# Mutational analysis of a nanobody against a SnoaL-like domain-containing protein

Sequence of the target, a SnoaL-like domain-containing protein: MAFDPVEEIKRFHGAINALDFDMIEDYFADDATYVSNGVGSLSGRAEIMVAFRKYFDDYPDQTAINTLVEKVSPHAGRAVWSVRATHSKTGKPLVREGEETITFNEDGRVTHVEVTDYREF

Starting nanobody, numbered sequentially rather than by an antibody scheme: EVQLVESGGGLVQPGGSLRLSCTTSTSLFSFESMGWYRQAPGKQRELVASINIRGRTYYADSMKGRFTISRDNARNTVFLEMNNLTTEDTAVYYCNAKEIDENGNGTRYWGQGTQVTVSS

This is the structural model for those sequences.
């Protein structure tokens, strides 16, 4: 059975929407990298998980919807999404749109996430 | 059709307590999480508390120690116990549920809201 990056991205995003940090952590390879304009670059699963836990402490109600998930290569896909959340401390609403490319290794673990565009409303 | 029905709101004196209930038309196991939001006049709706399918809870900082969220799976009901209420807790309180579909997308459902008024 061939690897399907589209289905794996959907499952990965489902874990994130559930705030299932054990499952999210299991998705990342040990040496994974995460890059976005907002946070710069993060190197390694441990650093990524610290940043994820911090972010979701601020936005524990975040809800994301994929508007497109497509295959880029046999082990990479691209997702376009929208996010709604409320800051847990200030009550300020957050609406973001963005896209990301997710690369997987042969074991199906995430090795690189690149958030390339977003806008905030 | 998913329906969320809140009850238990009303008028209470400062320092008093209320227990809100949210009963769902479907099993609570259909939802990854449920929670309570509130909206005071002229303010944005803000998260009060949430509880996920595994029982993990979250509370906004201003509610910690005063509010308790819990779930009763047999009755398809989520509760918010509010203690030591102040006038700043006056708001419409909304029940919310989040479902995650096979594509990893989150969908939120909202109740109609129940008024809580804290006044001398």
């Amino acid at each position: 059975m061939a690897f399907d990056p589209v289905e794996e991205i959907k499952r990965f995003h489902g874990a994130i929407n559930a705030l299932d940090f054990d499952m999210i952590e299991d998705y990342f390879a040990d040496d994974a990298t995460y890059v976005s304009n907002g946070v710069g670059s993060l190197s390694g699963r441990a650093e990524i998980m610290v940043a994820f836990r911090k972010y979701f402490d601020d936005y524990p109600d975040q809800t994301a919807i994929n508007t497109l998930v497509e295959k880029v290569s046999p082990h990479a896909g691209r997702a376009v999404w929208s996010v709604r959340a409320t800051h847990s401390k200030t009550g300020k609403p957050l609406v973001r749109e963005g896209e990301e490319t997710i690369t997987f290794n042969e074991d199906g673990r995430v090795t690189h996430v690149e958030v390339t565009d977003y806008r905030e409303f | 059709e998913v329906q969320l029905v809140e009850s238990g709101g009303g008028l209470v004196q400062p320092g008093g307590s209320l227990r809100l209930s949210c009963t769902t038309s479907t099993s609570l196991f259909s939802f990854e999480s449920m929670g309570w939001y509130r909206q005071a006049p002229g303010k944005q709706r803000e998260l009060v508390a949430s509880i996920n399918i595994r029982g993990r809870t979250y509370y906004a900082d201003s509610m910690k120690g005063r509010f308790t969220i819990s779930r009763d799976n047999a009755r398809n009901t989520v509760f918010l116990e509010m203690n030591n209420l102040t006038t700043e807790d006056t708001a419409v309180y909304y029940c919310n549920a989040k479902e995650i579909d096979e594509n990893g997308n989150g969908t939120r459902y909202w109740g109609q809201g129940t008024q809580v008024t804290v006044s001398s």

All structures and binding outcomes described here were computationally predicted, not measured.

## CDR3 and its surroundings

Mutant 1 combined p.Tyr58Val in CDR2 with p.Ile100Phe and p.Asn105Ala in CDR3, and ranked far lower than the starting design. No reliable binding arrangement emerged. Tyr58 had rested against target Pro60 and hydrogen-bonded to Ser88, Ile100 had lain on target Asn17 and Ala18, and Asn105 had touched target Ile65 while bonding to the Asn66 backbone. Lost hydrogen bonds or crowding by phenylalanine could each have been responsible.

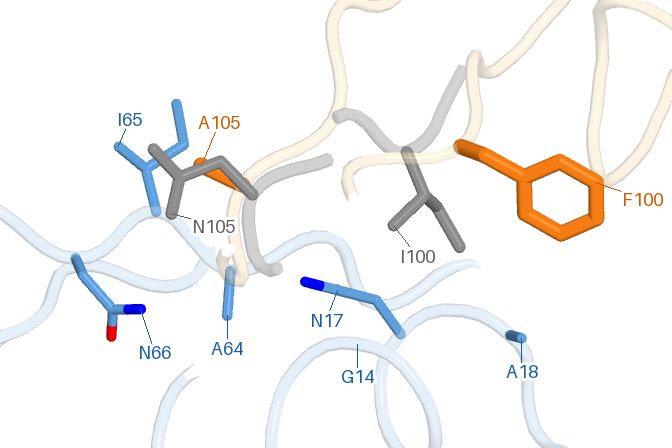
The p.Ile100Phe and p.Asn105Ala mutations overlaid on the earlier pose near target Asn17, Ala18, Ile65 and Asn66, with old side chains gray, new ones orange and target residues blue. In every panel, a dashed line is a polar contact in that particular model; some don't hold up in repeat predictions, and the text doesn't count them.

Mutant 2, carrying p.Arg56Tyr and p.Asn105His, also ranked far lower. Arg56 in CDR2 had only grazed target Phe21, whereas Asn105 had engaged the target strand at Ile65 and Asn66. A poor fit of histidine was therefore plausible, but the paired changes and uncertain pose left the cause open.

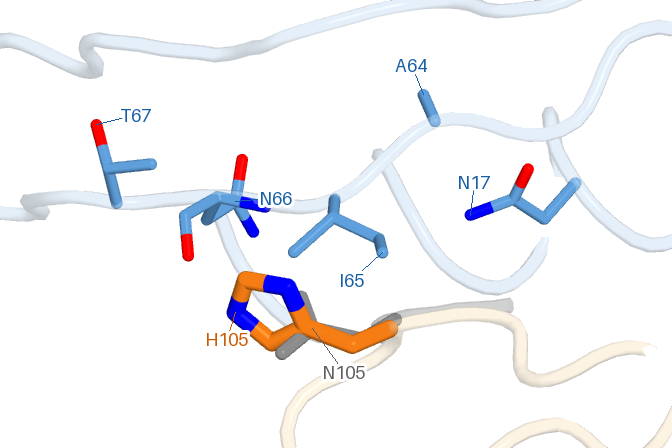
The p.Asn105His mutation overlaid on the earlier pose beside target Ala64, Ile65 and Asn66.

In mutant 3, p.Phe29Leu in CDR1 ranked higher and became the current lead. Neither side chain made lasting contact with the target, and elsewhere binder Gln44 lost its contact with target Pro93. The contacts did not explain the gain.

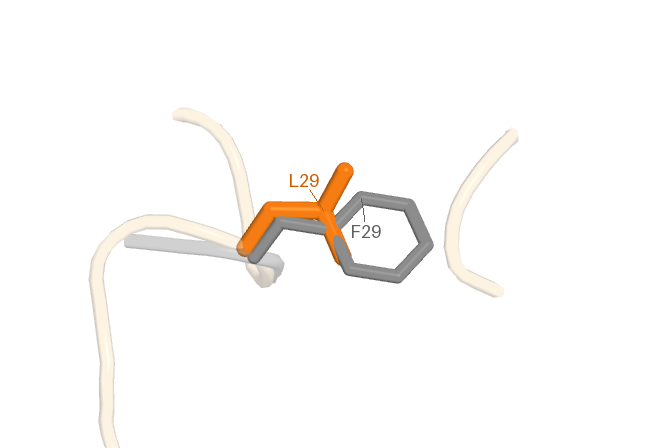
The p.Phe29Leu mutation, with no target residue near enough to be drawn.

Mutant 4 introduced p.Asn105Asp and ranked lower than the current lead. Asn105 had lain against target Ile65 and hydrogen-bonded to Asn66, including its backbone; with aspartate, the complex could not be modelled with confidence. Aspartate has nearly the same shape but is charged and lacks the amide's hydrogen-bond donor. Together with the alanine and histidine mutants, this suggested a preference for a compact, neutral amide.

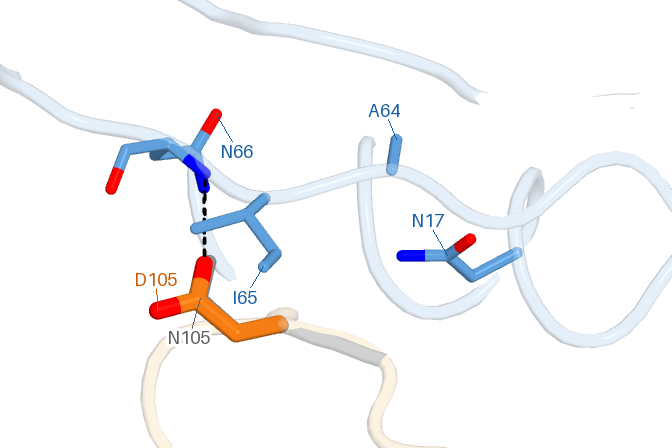
The p.Asn105Asp mutation beside target Ala64, Ile65 and Asn66.

## The target surface around Asn17 and Ala18

With p.Ser33Ile in CDR1 and p.Val100 replacing isoleucine (p.Ile100Val), mutant 5 ranked far higher and took over as the current lead. Ser33 had made no persistent contact, but Ile33 covered target Ala18 and Leu19, a hydrophobic surface suited to a branched aliphatic chain. The shorter Val100 met target Gly14 and Asn17 instead of Asn17 and Ala18.

Binder Asn52 also gained hydrogen bonds to the target backbone at Ala18 and Leu19, and binder Arg56 settled against Phe21. Bonds from binder Tyr37 to target Asp61 and from binder Arg54 to the Ala18 backbone disappeared. A closer fit at the end of this helix was a likely explanation, though neither mutation could be credited alone.

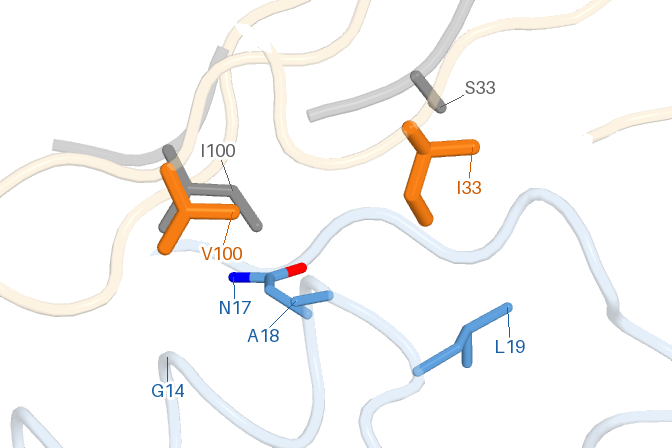
The p.Ser33Ile and p.Ile100Val mutations with target Gly14, Asn17, Ala18 and Leu19.

Mutant 6 paired p.Lys98Tyr with p.Glu102Tyr, both in CDR3, and ranked lower. Lys98 had hydrogen-bonded to target Asn17 and the Gln62 backbone; tyrosine merely leaned on Asn17 and Ala18. Position 102 skimmed target Lys10 before and after. The pose shifted, separating binder Ile33 from target Leu19, breaking the bonds of binder Asn52 and bringing binder Glu32 near the like-charged target Asp20. Loss of the lysine's flexible reach to backbone carbonyls seemed the likelier cause.

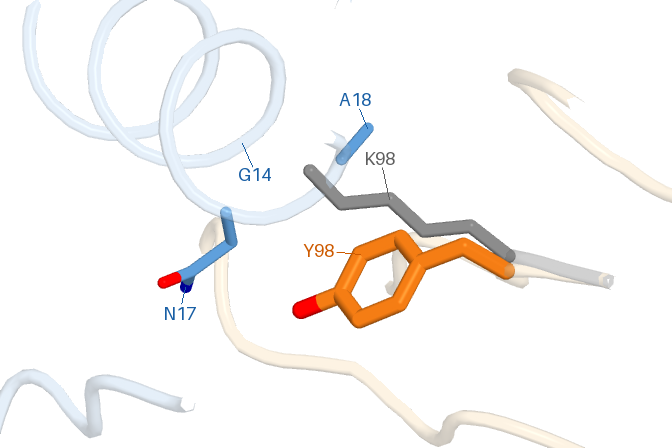
The p.Lys98Tyr mutation near target Gly14, Asn17 and Ala18, with the old binder overlaid on the new pose.

The mutations p.Glu32Asn in CDR1 and p.Gly106Pro in CDR3 gave mutant 7, which ranked higher and became the current lead. Asn32 kept the contact with target Ala18 while removing a negative charge. Gly106 had formed a backbone hydrogen bond with target Ala64; proline, which has no backbone NH, instead nestled against Asn17, Thr63 and Ile65. Added packing and a stiffer loop may have outweighed that loss, along with the loss of a Lys98 bond to target Asn17 and of Arg108 packing against target Asp61. The separate contributions were not resolved.

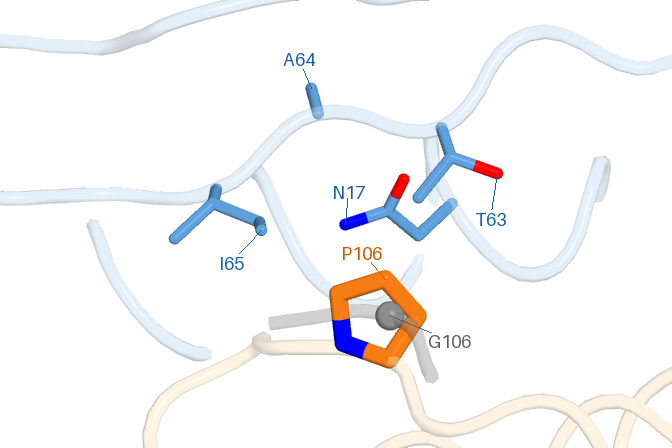
The p.Gly106Pro mutation among target Asn17, Thr63, Ala64 and Ile65.

Mutant 8 carried only p.Val100Ser and ranked far lower. Valine had fitted against target Gly14 and Asn17, whereas serine yielded no dependable pose. Glycine leaves a shallow hollow on a helix, which the small, polar serine probably could not fill as valine or isoleucine might.

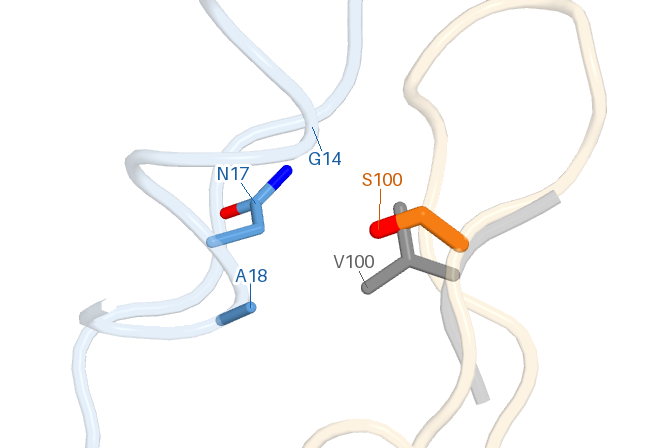
The p.Val100Ser mutation facing target Gly14, Asn17 and Ala18.

## Backbone contacts and charged edges

Mutant 9, with p.Asn52Lys in CDR2 and p.Gly104Arg in CDR3, ranked far lower as well. Asn52 had bonded to the target backbone at Ala18 and Leu19, and the Gly104 backbone to target Asn17. The mutant could not be placed convincingly. Either long cationic chain might have obstructed these close approaches, and arginine would also have added positive charge near target Lys10.

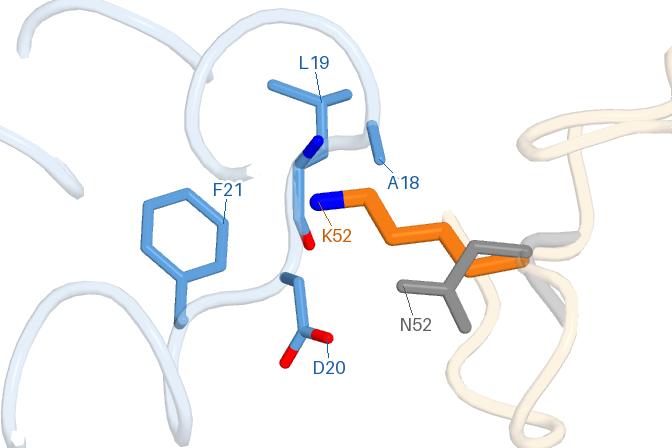
The p.Asn52Lys mutation overlaid on the earlier pose near target Ala18, Leu19, Asp20 and Phe21.

Combining p.Glu102Tyr and p.Gly104Ile in mutant 10 gave a far lower ranking. The light touch of Glu102 on target Lys10 and the Gly104 bond to target Asn17 gave way to an uncertain pose. Because Tyr102 had been compatible with a defined complex in mutant 6, suspicion fell on position 104, where a side chain could crowd the helix or disfavor a turn accessible to glycine.

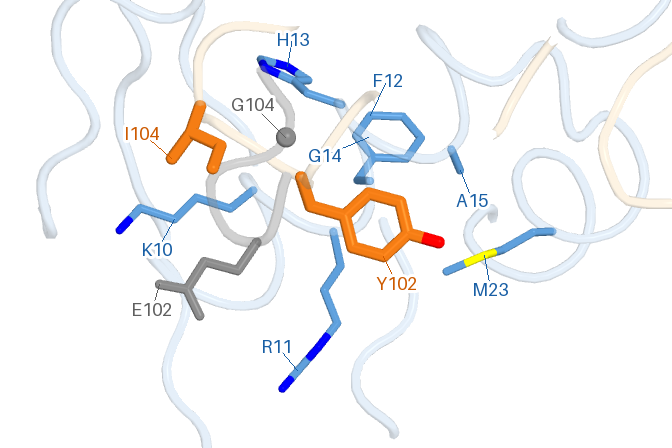
The p.Glu102Tyr and p.Gly104Ile mutations overlaid on the earlier pose near target Lys10, Arg11, His13 and Gly14.

Mutant 11 made the CDR2 changes p.Arg54Asn and p.Arg56His and ranked about level with the current lead, which was retained. The salt bridge from Arg54 to target Asp20 became a hydrogen bond. Arg56 had lain on target Phe21, but close to the positive Arg53, and histidine made no steady contact. Relief of repulsion may have offset the lost packing, or these contacts may have mattered little.

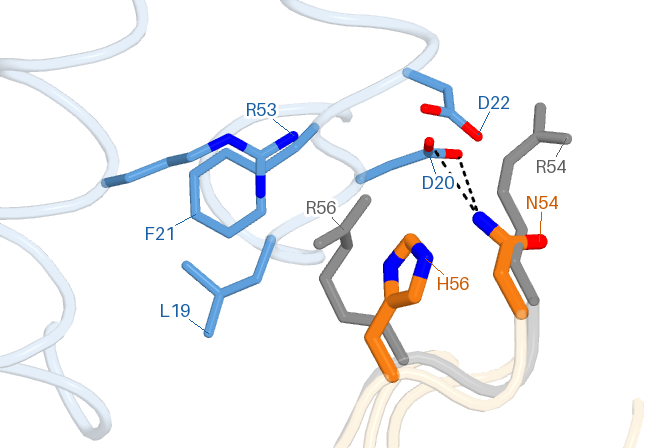
The p.Arg54Asn and p.Arg56His mutations near target Asp20, Phe21 and Arg53.

Mutant 12, bearing p.Thr57Leu in CDR2 and p.Asn103Asp in CDR3, ranked higher and replaced the current lead. Position 57 stayed clear of the target. Asp103 converted a hydrogen bond with target Lys10 into a salt bridge and preserved its backbone bond to target Asn66. Charge complementarity was the evident candidate for the gain, although an indirect effect of leucine was not excluded.

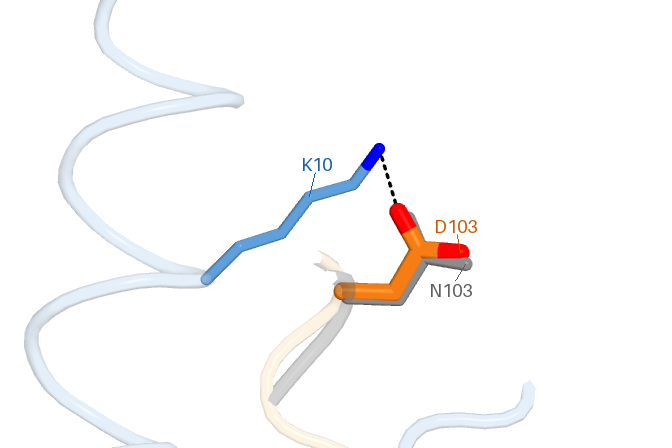
The p.Asn103Asp mutation beside target Lys10.

In mutant 13, p.Asn52Thr left the ranking essentially unchanged and was not adopted. Threonine only brushed target Ala18 and Leu19, giving up the asparagine's bonds to their backbone. Binder Asp103 lost its bond to target Asn66 and approached the like-charged Glu7, while binder Pro106 lost contact with target Ala64. The Asn52 hydrogen bonds thus appeared dispensable.

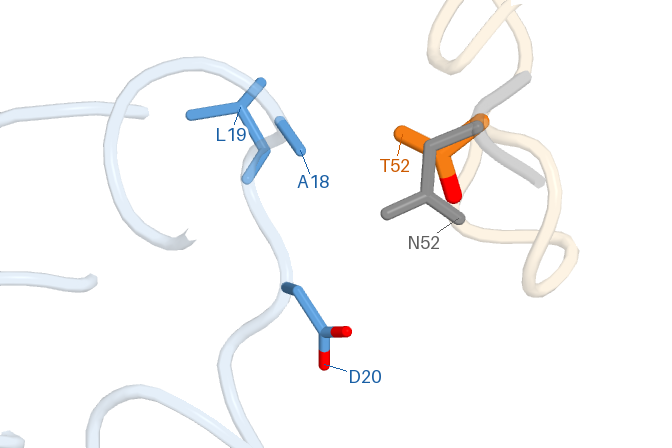
The p.Asn52Thr mutation near target Ala18, Leu19 and Asp20.

## CDR3 between the target helix and strand

Mutant 14 joined p.Lys98Arg to p.Glu102Gly and ranked on a par with the current lead, without displacing it. Arginine preserved the bonds to the target backbone at Asn17 and Gln62, added another at target Asp61, and lay against Thr63 rather than Asn17. Position 102 remained marginal to target Lys10. Unlike tyrosine, either long cationic donor seemed to suit position 98.

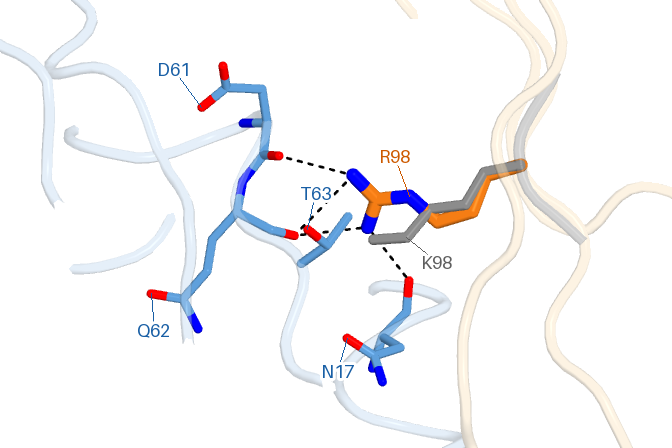
The p.Lys98Arg mutation with target Asn17, Asp61, Gln62 and Thr63.

With p.Arg56Asp and p.Gly104Tyr, mutant 15 ranked far lower. Asp56 barely reached target Leu19, forfeiting the arginine's contact with Phe21 and salt bridge to Asp57. Tyr104 hydrogen-bonded to target Glu7 and Arg11 and lay against Lys10 and Arg11, but the backbone bond to Asn17 was gone. Binder Lys98 gained a bond to target Thr63, while binder Asn52, Asp61 and Asp103 lost interactions with target Ala18, Lys89 and Lys10, respectively. New contacts evidently did not compensate. The result again implicated glycine replacement, though Asp56 could have contributed.

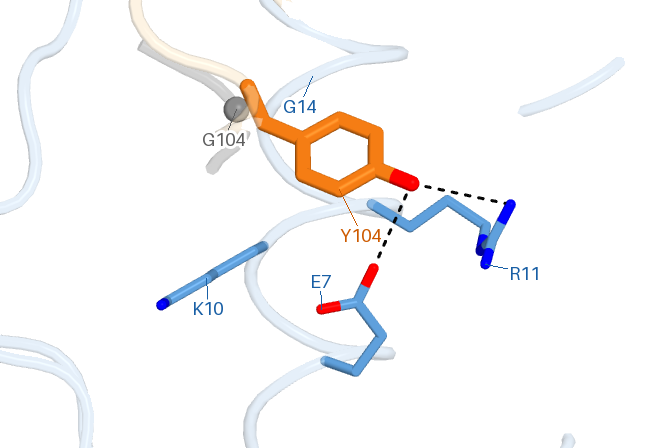
The p.Gly104Tyr mutation near target Glu7, Lys10, Arg11 and Gly14.

Mutant 16 combined p.Asn52Thr with the CDR3 mutations p.Asp101Asn and p.Arg108Leu, ranked higher and became the current lead. Thr52 again gave up the backbone bonds, and position 101 had no stable contact in either form. Arg108 had bonded to target Thr63 and the Asp61 backbone, whereas leucine scarcely met Thr63. Binder Lys98 gained a bond to Thr63 but no longer packed against Asn17, and binder Asp103 lost its salt bridge and packing with target Lys10. These contacts did not readily explain the gain. Since p.Asn52Thr alone had been neutral, the CDR3 changes or the combination were probably responsible.

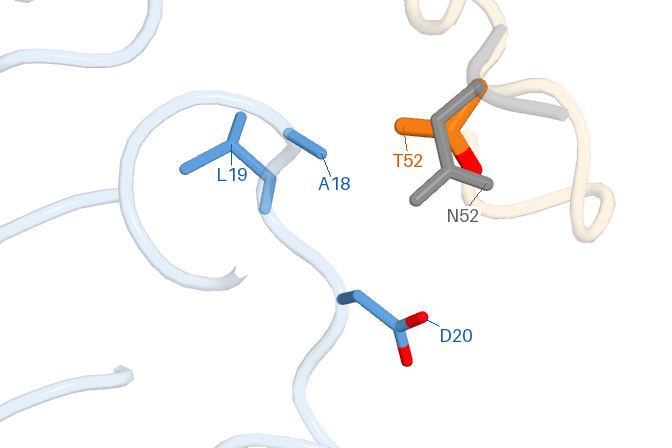
The p.Asn52Thr mutation beside target Ala18, Leu19 and Asp20.

## The resulting interface

Mutant 16 was the best design overall, ranking far higher than the start, with a confidently predicted interface. It carried p.Phe29Leu, p.Glu32Asn, p.Ser33Ile, p.Asn52Thr, p.Thr57Leu, p.Ile100Val, p.Asp101Asn, p.Asn103Asp, p.Gly106Pro and p.Arg108Leu.

Its sequence was: EVQLVESGGGLVQPGGSLRLSCTTSTSLLSFNIMGWYRQAPGKQRELVASITIRGRLYYADSMKGRFTISRDNARNTVFLEMNNLTTEDTAVYYCNAKEVNEDGNPTLYWGQGTQVTVSS

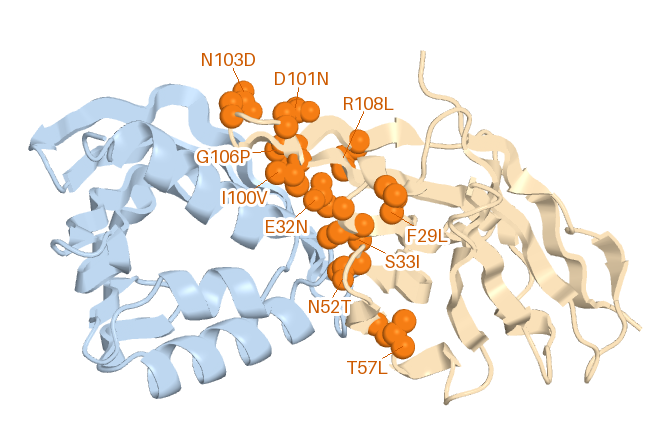
The whole final complex, with the target pale blue, the binder pale orange and side chains differing from the start as orange spheres.

The predictions favored compact hydrophobic residues against the target's Gly14, Asn17, Ala18 and Leu19: valine at binder position 100 and isoleucine at 33, with asparagine at 32 alongside. Between that helix and the Thr63–Asn66 strand, they favored lysine or arginine at binder position 98 to reach backbone carbonyls, glycine at 104, asparagine at 105 and proline at 106. Several of these preferences rested on combined mutations.

At the periphery, binder Leu47 and Tyr58 covered target Pro60, and binder Arg54, Arg56 and Asp61 paired with target Asp20, Asp57 and Lys89, respectively. The arginines appeared replaceable, and the salt bridge from binder Asp103 to target Lys10 was not essential.

The predictions argued most directly against serine at binder position 100 and aspartate at 105. Bulky residues at 104 and tyrosine at 98 were also associated with lower rankings, though always with other mutations. Overall, they favored a close fit around target Asn17 and Ala18 over the accumulation of peripheral polar contacts.